A phenylalanine on a strand, with a large aromatic ring and a glycine for a neighbor, is the landmark of this site on a GCN5 family acetyltransferase from Pseudomonadota.

Target sequence: MPRARVAAMMQEMPLIVARREGRITGFLMTTTRAMNADLPIVQAMFAAYHGTPDAYVYGPICVGEAERGKGLAQRMFAELRRLERGREGILFIRKDNQPSLRAHLKMGMKEVASFPFNGFDFAVYSYIG

Starting minibinder, 89 residues: SSEELAYVLLFKGDIAGGGGKGAEPYGAGEENEVDEVLKLFRKVLKKRLPKIIKALKKDIKETKDKALKKFYEEQLKEAKELLKEVEAQ

Predicted starting complex, target first:
Amino acid sequence: MPRARVAAMMQEMPLIVARREGRITGFLMTTTRAMNADLPIVQAMFAAYHGTPDAYVYGPICVGEAERGKGLAQRMFAELRRLERGREGILFIRKDNQPSLRAHLKMGMKEVASFPFNGFDFAVYSYIG
Amino acid sequence: SSEELAYVLLFKGDIAGGGGKGAEPYGAGEENEVDEVLKLFRKVLKKRLPKIIKALKKDIKETKDKALKKFYEEQLKEAKELLKEVEAQ
Repeated sequence: MPRARVAAMMQEMPLIVARREGRITGFLMTTTRAMNADLPIVQAMFAAYHGTPDAYVYGPICVGEAERGKGLAQRMFAELRRLERGREGILFIRKDNQPSLRAHLKMGMKEVASFPFNGFDFAVYSYIG
Repeated sequence: SSEELAYVLLFKGDIAGGGGKGAEPYGAGEENEVDEVLKLFRKVLKKRLPKIIKALKKDIKETKDKALKKFYEEQLKEAKELLKEVEAQ
């Protein structure tokens, strides 16, 4: 992912980070519907589930391996919800990624649709902030 | 494209679940943190791409539909190129 694309995302939606001892240990990106309109997978997701007009795309989310199991994803998600209170977040997860599916269900999200893309099946999850 | 593949692959990344310990300073990132965020992104891709390449090779061997097989072969080529790029950084 190019640096310029991340900088453009940050102008419109927050880039949530987790820090430990001055280093980045996790991140959660969010984008507007318009910022991803040229990505075929996002087009397929929104064809399967339109969402509310001001919905945003949640993800990608990454946590450093040393930080796994320490609640960073939940903490970053809580901060995102605080910053975007009342807005719908929408995301896709490959169905073979059962740990991610379970983790996002535990965060209070719900499956609202599914779609095939590039030979894989994806679940669409949604939440209200 | 390689960017689209990278975007898709992050939803196979490691998600920290369950209760955590300790307070971590977190919040909106700053522009001067973007390079470190991208370093973490590449680290996750470097770890995940070999597993995805292996799965694509299996899919190619098991797929009987010629068009789908060709698609998987294209995805395998892109995944290998992305891994090479990530390892060069």

Every structure, gain, loss and tie described here is computed rather than measured. Each design is made from the reference, the best binder so far, and replaces it only by scoring above it. The first reference is the starting binder, which cannot be placed reliably on the target.

## Design 1: G27R

G27R scores far above the start and becomes the reference. The binder now takes a defined position, with Arg27 on its strand lying against target Pro14 and Leu83. The long aliphatic stem probably supplies packing that glycine cannot, and may also steady the strand.

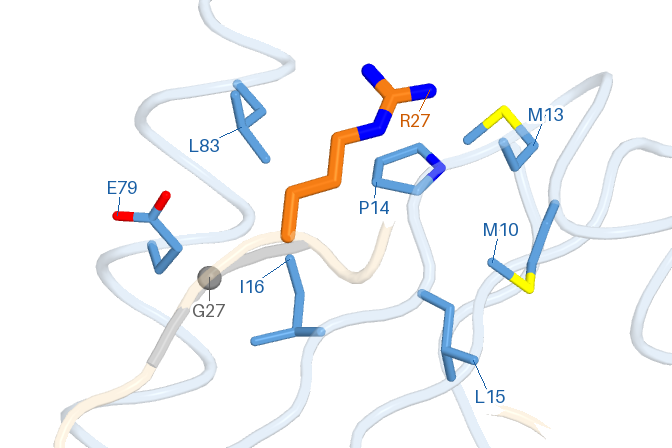
G27R, with the old residue in gray, the new in orange, and target residues including Pro14 and Leu83 in blue. Here and below, any dashes link polar atoms that lie close in one sampled model; a bond that most other predictions lack is treated as absent in the text.

## Design 2: F11A+A23P+P25V

F11A+A23P+P25V is computed to be favorable and is carried forward. In the binder's loop, Ala11 trades target Ile61 and His104 for Ile93 and a backbone hydrogen bond to Asn97, while Pro23 adds target Glu67 and Leu72. Val25, generally better suited to a strand than proline, adds target Ala18 and Glu79. The three contributions cannot be separated.

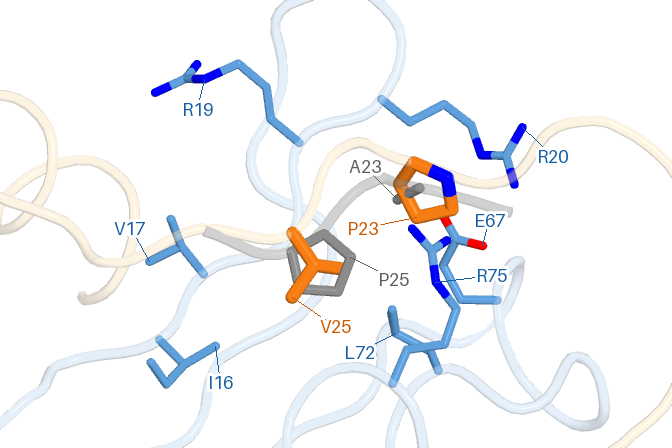
A23P+P25V with target Arg19, Glu67, Leu72 and Arg75.

## Design 3: Y7H+E24Y

Y7H+E24Y scores level with the reference and is not kept. In the binder's first helix, His7 loses tyrosine's packing against target Leu39, Gly59, Pro60 and Phe92, at an unexplained lack of cost. Strand position 24 still pairs with target Arg19 through the backbone.

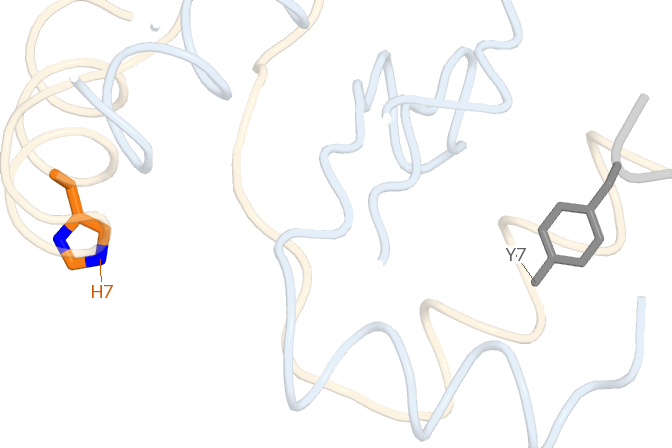
Y7H, with the old binder overlaid on the new pose and no target residue near enough to draw.

## Design 4: E36I+F41I+K47I

E36I+F41I+K47I scores far below the reference, leaving no reliable placement. These swaps in the binder's second helix remove salt bridges to target Arg19 and Glu65, and aromatic packing against Met1 and Phe27. Which loss matters most is unresolved.

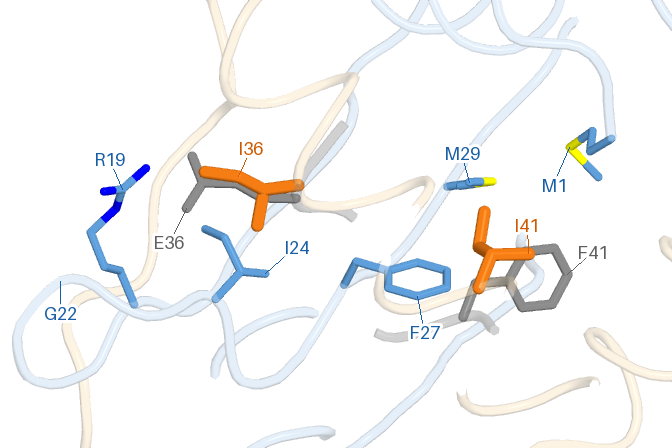
E36I+F41I with target Met1, Arg19, Ile24 and Phe27.

## Design 5: K12F+K47E

K12F+K47E scores above the reference and replaces it. Binder loop residue Lys12 sits near the similarly charged target Arg68, whereas Phe12 packs against it. Binder Glu47 forms a salt bridge to the same arginine, although it now faces a like charge in its former partner, target Glu65. Better complementarity around Arg68 plausibly outweighs that cost.

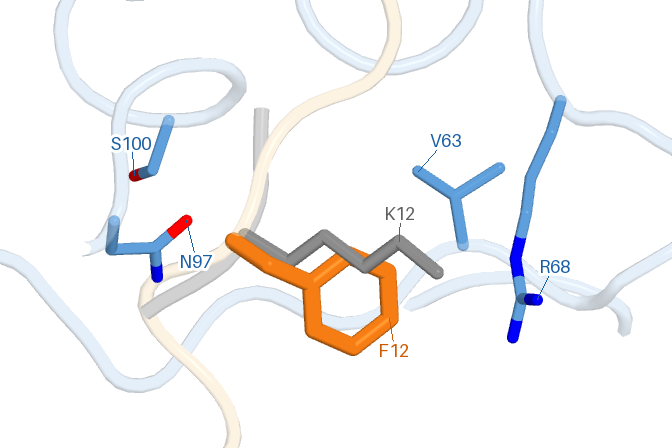
K12F with target Val63, Arg68, Asn97 and Ser100.

## Design 6: G22D

G22D is computed to be neutral and is set aside. The loop glycine only grazes the target, while aspartate forms a salt bridge with target Arg75. Losses elsewhere, including binder Tyr7's hydrogen bond to target Asn36, may cancel the gain.

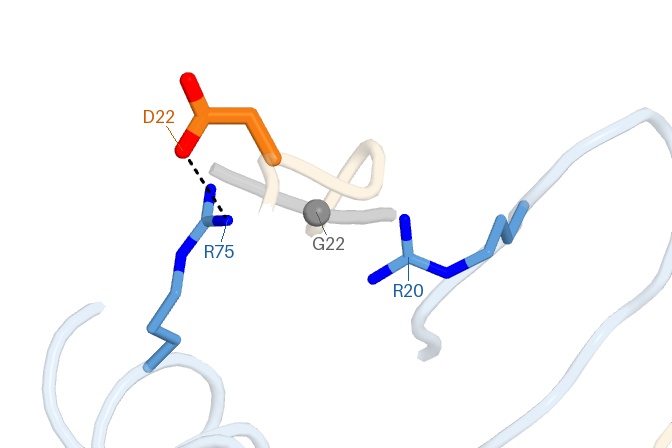
G22D with target Arg20 and Arg75.

## Design 7: V8L+F41R+L68S

V8L+F41R+L68S ties with the reference, which stays. Across the binder's three helices, Leu8 adds target Phe92 to Phe122, Arg41 keeps target Phe27 but loses Met1, and Ser68 releases target Gly119. Gains and losses may balance.

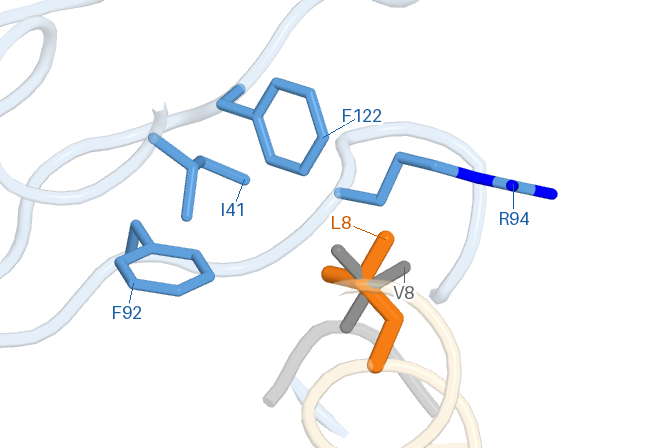
V8L with target Ile41, Phe92 and Phe122.

## Design 8: I15Y+V34M+Y72L

I15Y+V34M+Y72L is computed to be unfavorable. Binder loop position 15 moves from target Lys106 to Ala73 and Ala103, and helical Met34 adds target Arg3. Binder Leu72 loses the tyrosine's contacts with target Gly119 and Phe120, one possible cause of the decline.

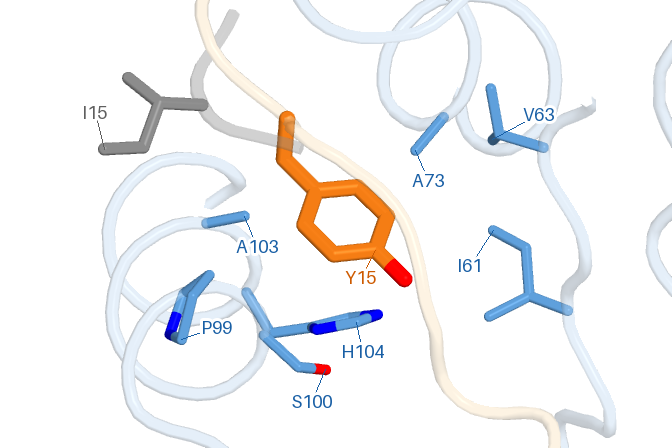
I15Y with target Ala73 and Ala103.

## Design 9: E3G

E3G scores below the reference. In the binder's first helix, Glu3 forms a salt bridge with target Arg5 and rests against Met1 and Leu39; glycine maintains none of this. Lost charge pairing, lost packing and a more flexible helix could all contribute.

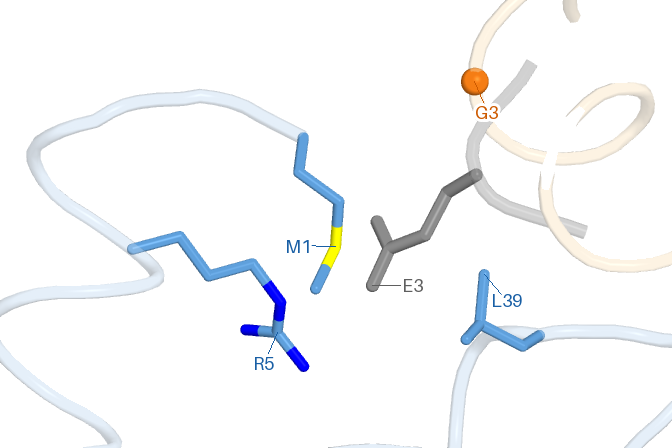
E3G with target Met1, Arg5 and Leu39.

## Design 10: A11Y+D14K+E47S

A11Y+D14K+E47S is computed to be unfavorable. Binder Tyr11 gives up backbone hydrogen bonds to target Asn97 and Ser100 to engage Arg68, while Lys14 leaves target Arg68 for the Gly69 backbone. Binder Ser47 loses the salt bridge to Arg68. Removing two acids near this arginine may be costly.

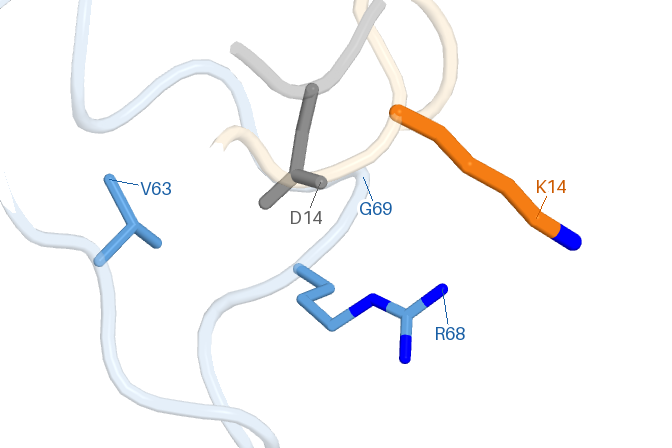
D14K with target Val63, Arg68 and Gly69.

## Design 11: E30D+F71H

E30D+F71H scores about even with the reference and is not adopted. Either acid at binder loop position 30 only brushes target Met10, and either ring at helix position 71 meets target Asn118, consistent with the tie.

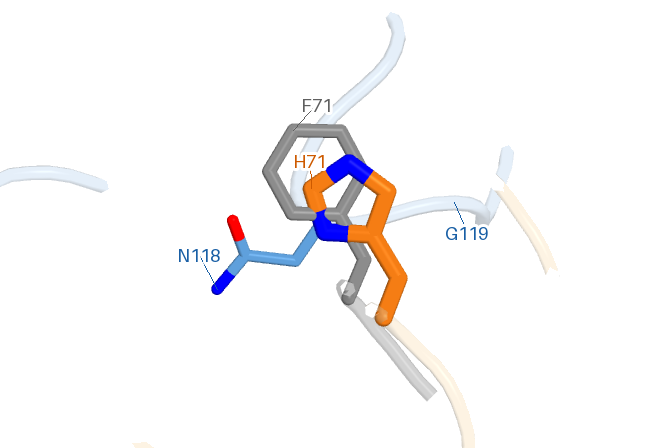
F71H with target Asn118 and Gly119.

## Design 12: R27V+L40Y

R27V+L40Y is computed to be strongly unfavorable. The short binder Val27 keeps target Pro14 but loses Leu83. In the second helix, Tyr40 retains leucine's contacts along target Ile24 to Phe27 and adds hydrogen bonds to the Thr25 and Gly64 backbones. Either lost reach or added bulk might outweigh those bonds.

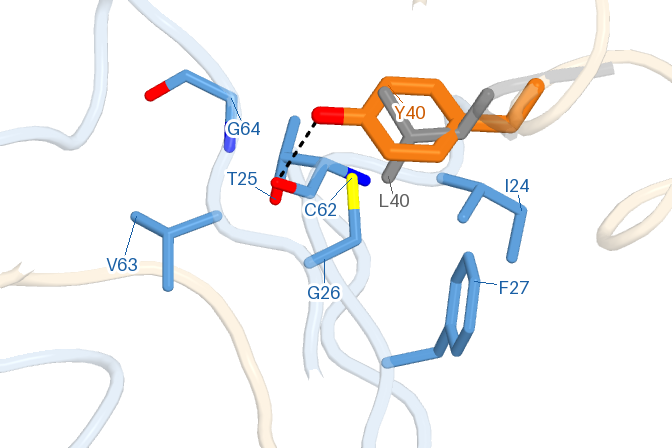
L40Y with target Thr25, Phe27 and Gly64.

## Design 13: D14K+L40K

D14K+L40K scores far below the reference. Binder Lys14 still touches target Arg68, but the salt bridge from binder Glu47 disappears. Lys40 loses target Gly26 and brings charge to a largely nonpolar patch. The smaller drop in design 10, which shares D14K, suggests a cost for L40K without isolating it.

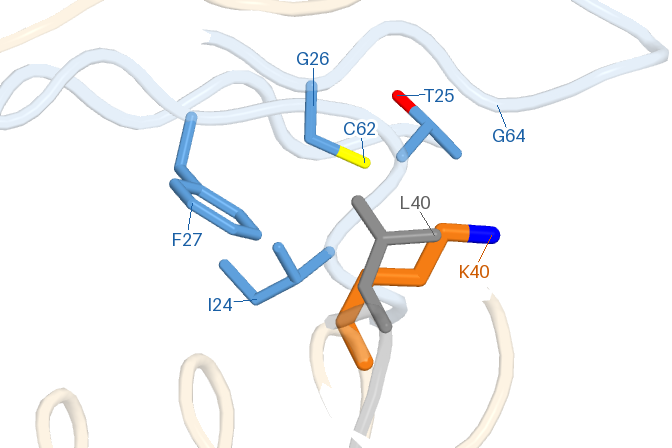
L40K with target Ile24, Gly26 and Phe27.

## Design 14: E3K+E31W+E33L

E3K+E31W+E33L scores below the reference. These helical swaps remove salt bridges to target Arg5, Arg3 and Arg19, respectively, and binder Lys3 puts a positive charge beside Arg5. New packing by Trp31 against target Ala7 and Gln11 apparently fails to compensate.

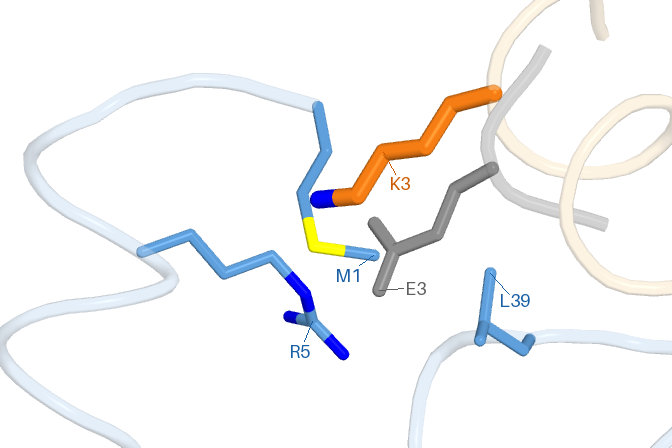
E3K with target Met1, Arg5 and Leu39.

## Design 15: R27Q+V34R+V44I

R27Q+V34R+V44I is computed to be highly unfavorable. Binder Gln27 preserves contact with target Pro14 and Leu83, as Ile44 does with target Cys62. Binder Arg34 is a plausible liability, placing charge against target Val6, Ala7 and Met10 and close to the positive Arg3.

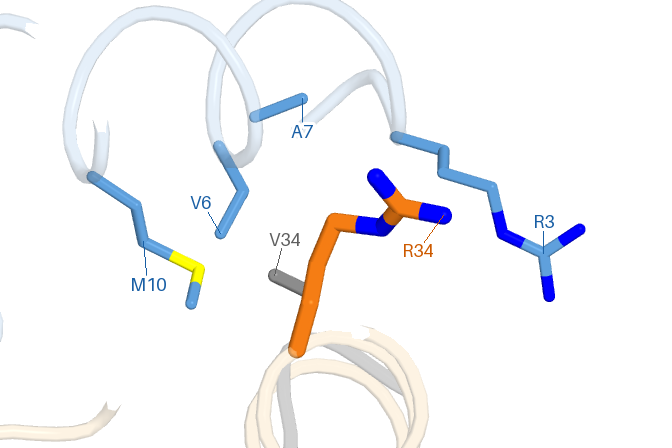
V34R with target Arg3, Val6, Ala7 and Met10.

## Design 16: G13Q+I15E

G13Q+I15E is computed to be neutral, so the reference stands. Binder position 13 remains at the fringe of the interface, and Glu15 gives up isoleucine's packing against target Lys106. That loop contact appears dispensable.

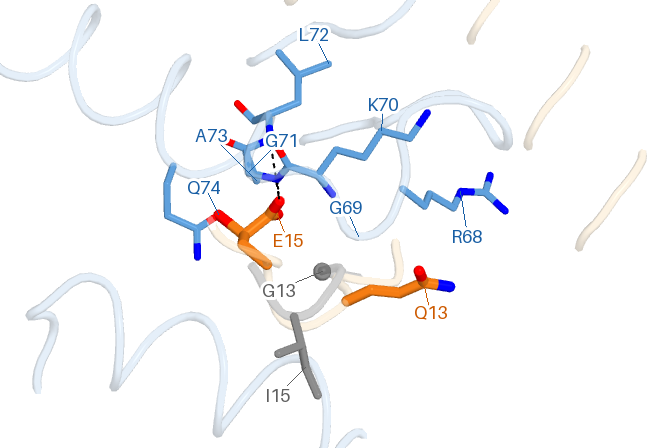
G13Q+I15E with target Gly69, Lys70, Gly71 and Gln74.

## Design 17: P23L+D35Y

P23L+D35Y scores below the reference. Binder Leu23 loses proline's contacts with target Ala18, Arg19 and Glu67 and its backbone hydrogen bond to Arg75. Helical Tyr35 still meets target Arg3, but without a salt bridge. Either change could account for the decline.

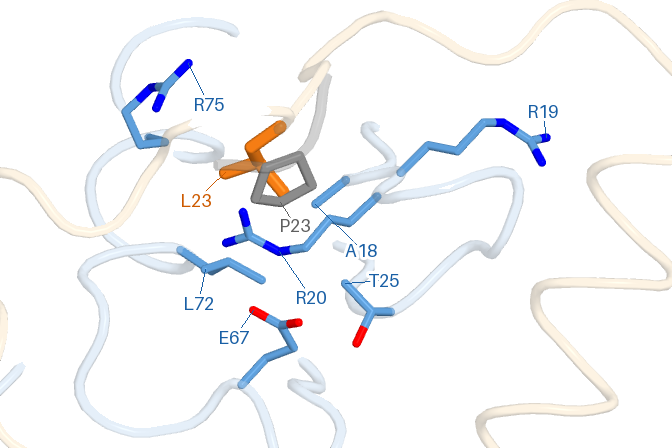
P23L with target Ala18, Arg20, Leu72 and Arg75.

## Design 18: D14A+R27F

D14A+R27F scores far below the reference. Binder Ala14 stays against target Arg68 without its charge, and the new ring at position 27 adds target Ile16 and Glu79. Although some packing is lost elsewhere, the contacts do not readily explain so large a drop.

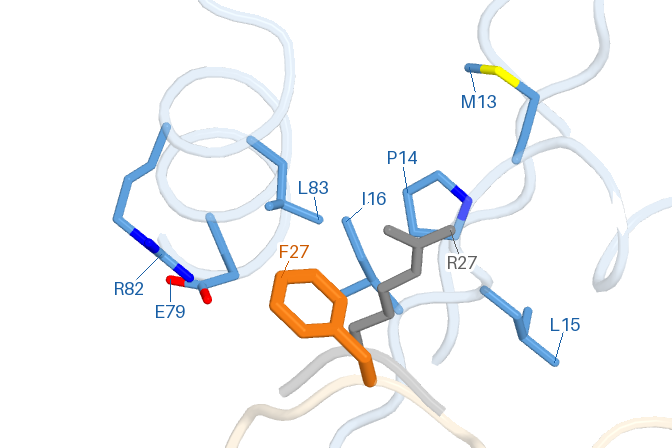
R27F with target Pro14, Ile16, Glu79 and Leu83.

## Design 19: L10I+F41M

L10I+F41M scores on a par with the reference and is not kept. Binder Ile10, in the first helix, retains target Pro60, while Met41 keeps target Met1 and Phe27 and adds Met29. Both swaps preserve nonpolar character, which probably explains their tolerance.

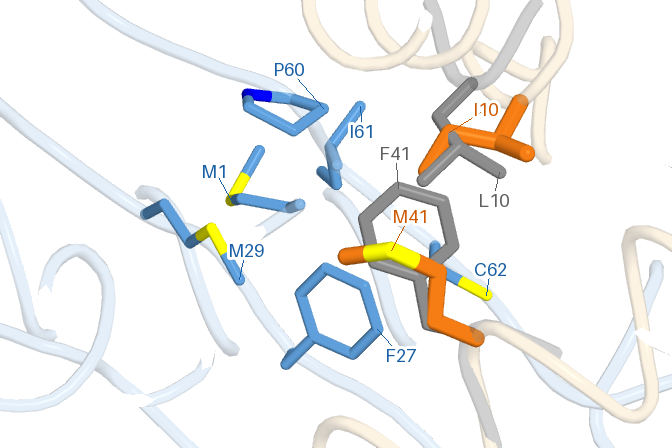
L10I+F41M with target Met1, Phe27, Met29 and Pro60.

## What the predictions favor

The best overall is design 5, which carries F11A+K12F+A23P+P25V+G27R+K47E, scores far above the start and has a confidently predicted interface.

Final sequence: SSEELAYVLLAFGDIAGGGGKGPEVYRAGEENEVDEVLKLFRKVLKERLPKIIKALKKDIKETKDKALKKFYEEQLKEAKELLKEVEAQ

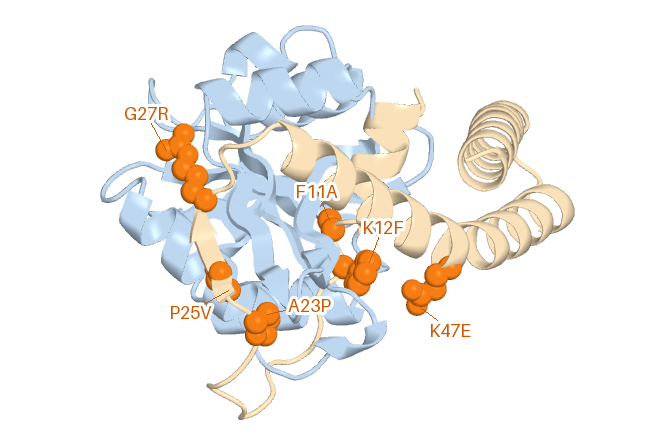
The final complex, with the target in pale blue, the binder in pale orange and side chains that differ from the start as orange spheres.

The predictions favor a binder whose residues 24 to 28 pair with the backbone of target Leu15, Val17 and Arg19. Binder Arg27 is the only gain isolated by a single swap; designs with valine, glutamine or phenylalanine there score far lower, though each carries other swaps. Binder Ala11, Pro23 and Val25 are favored as a group.

Nonpolar target patches appear to suit modest aliphatic side chains: binder Val34 against target Val6, Ala7 and Met10, and Leu40 against target Ile24 to Phe27. Around them, the models favor acids facing target arginines: Glu3 for Arg5, Glu31 and Asp35 for Arg3, Glu33 and Glu36 for Arg19, and Glu47, together with Phe12 and Asp14, for Arg68. Binder positions 13, 22, 30 and 71 tolerate the alternatives tried.

The predictions argue against replacing binder Arg27, stripping away those acids or putting positive charge at positions 34 and 40. An added contact or salt bridge does not by itself ensure better predicted binding.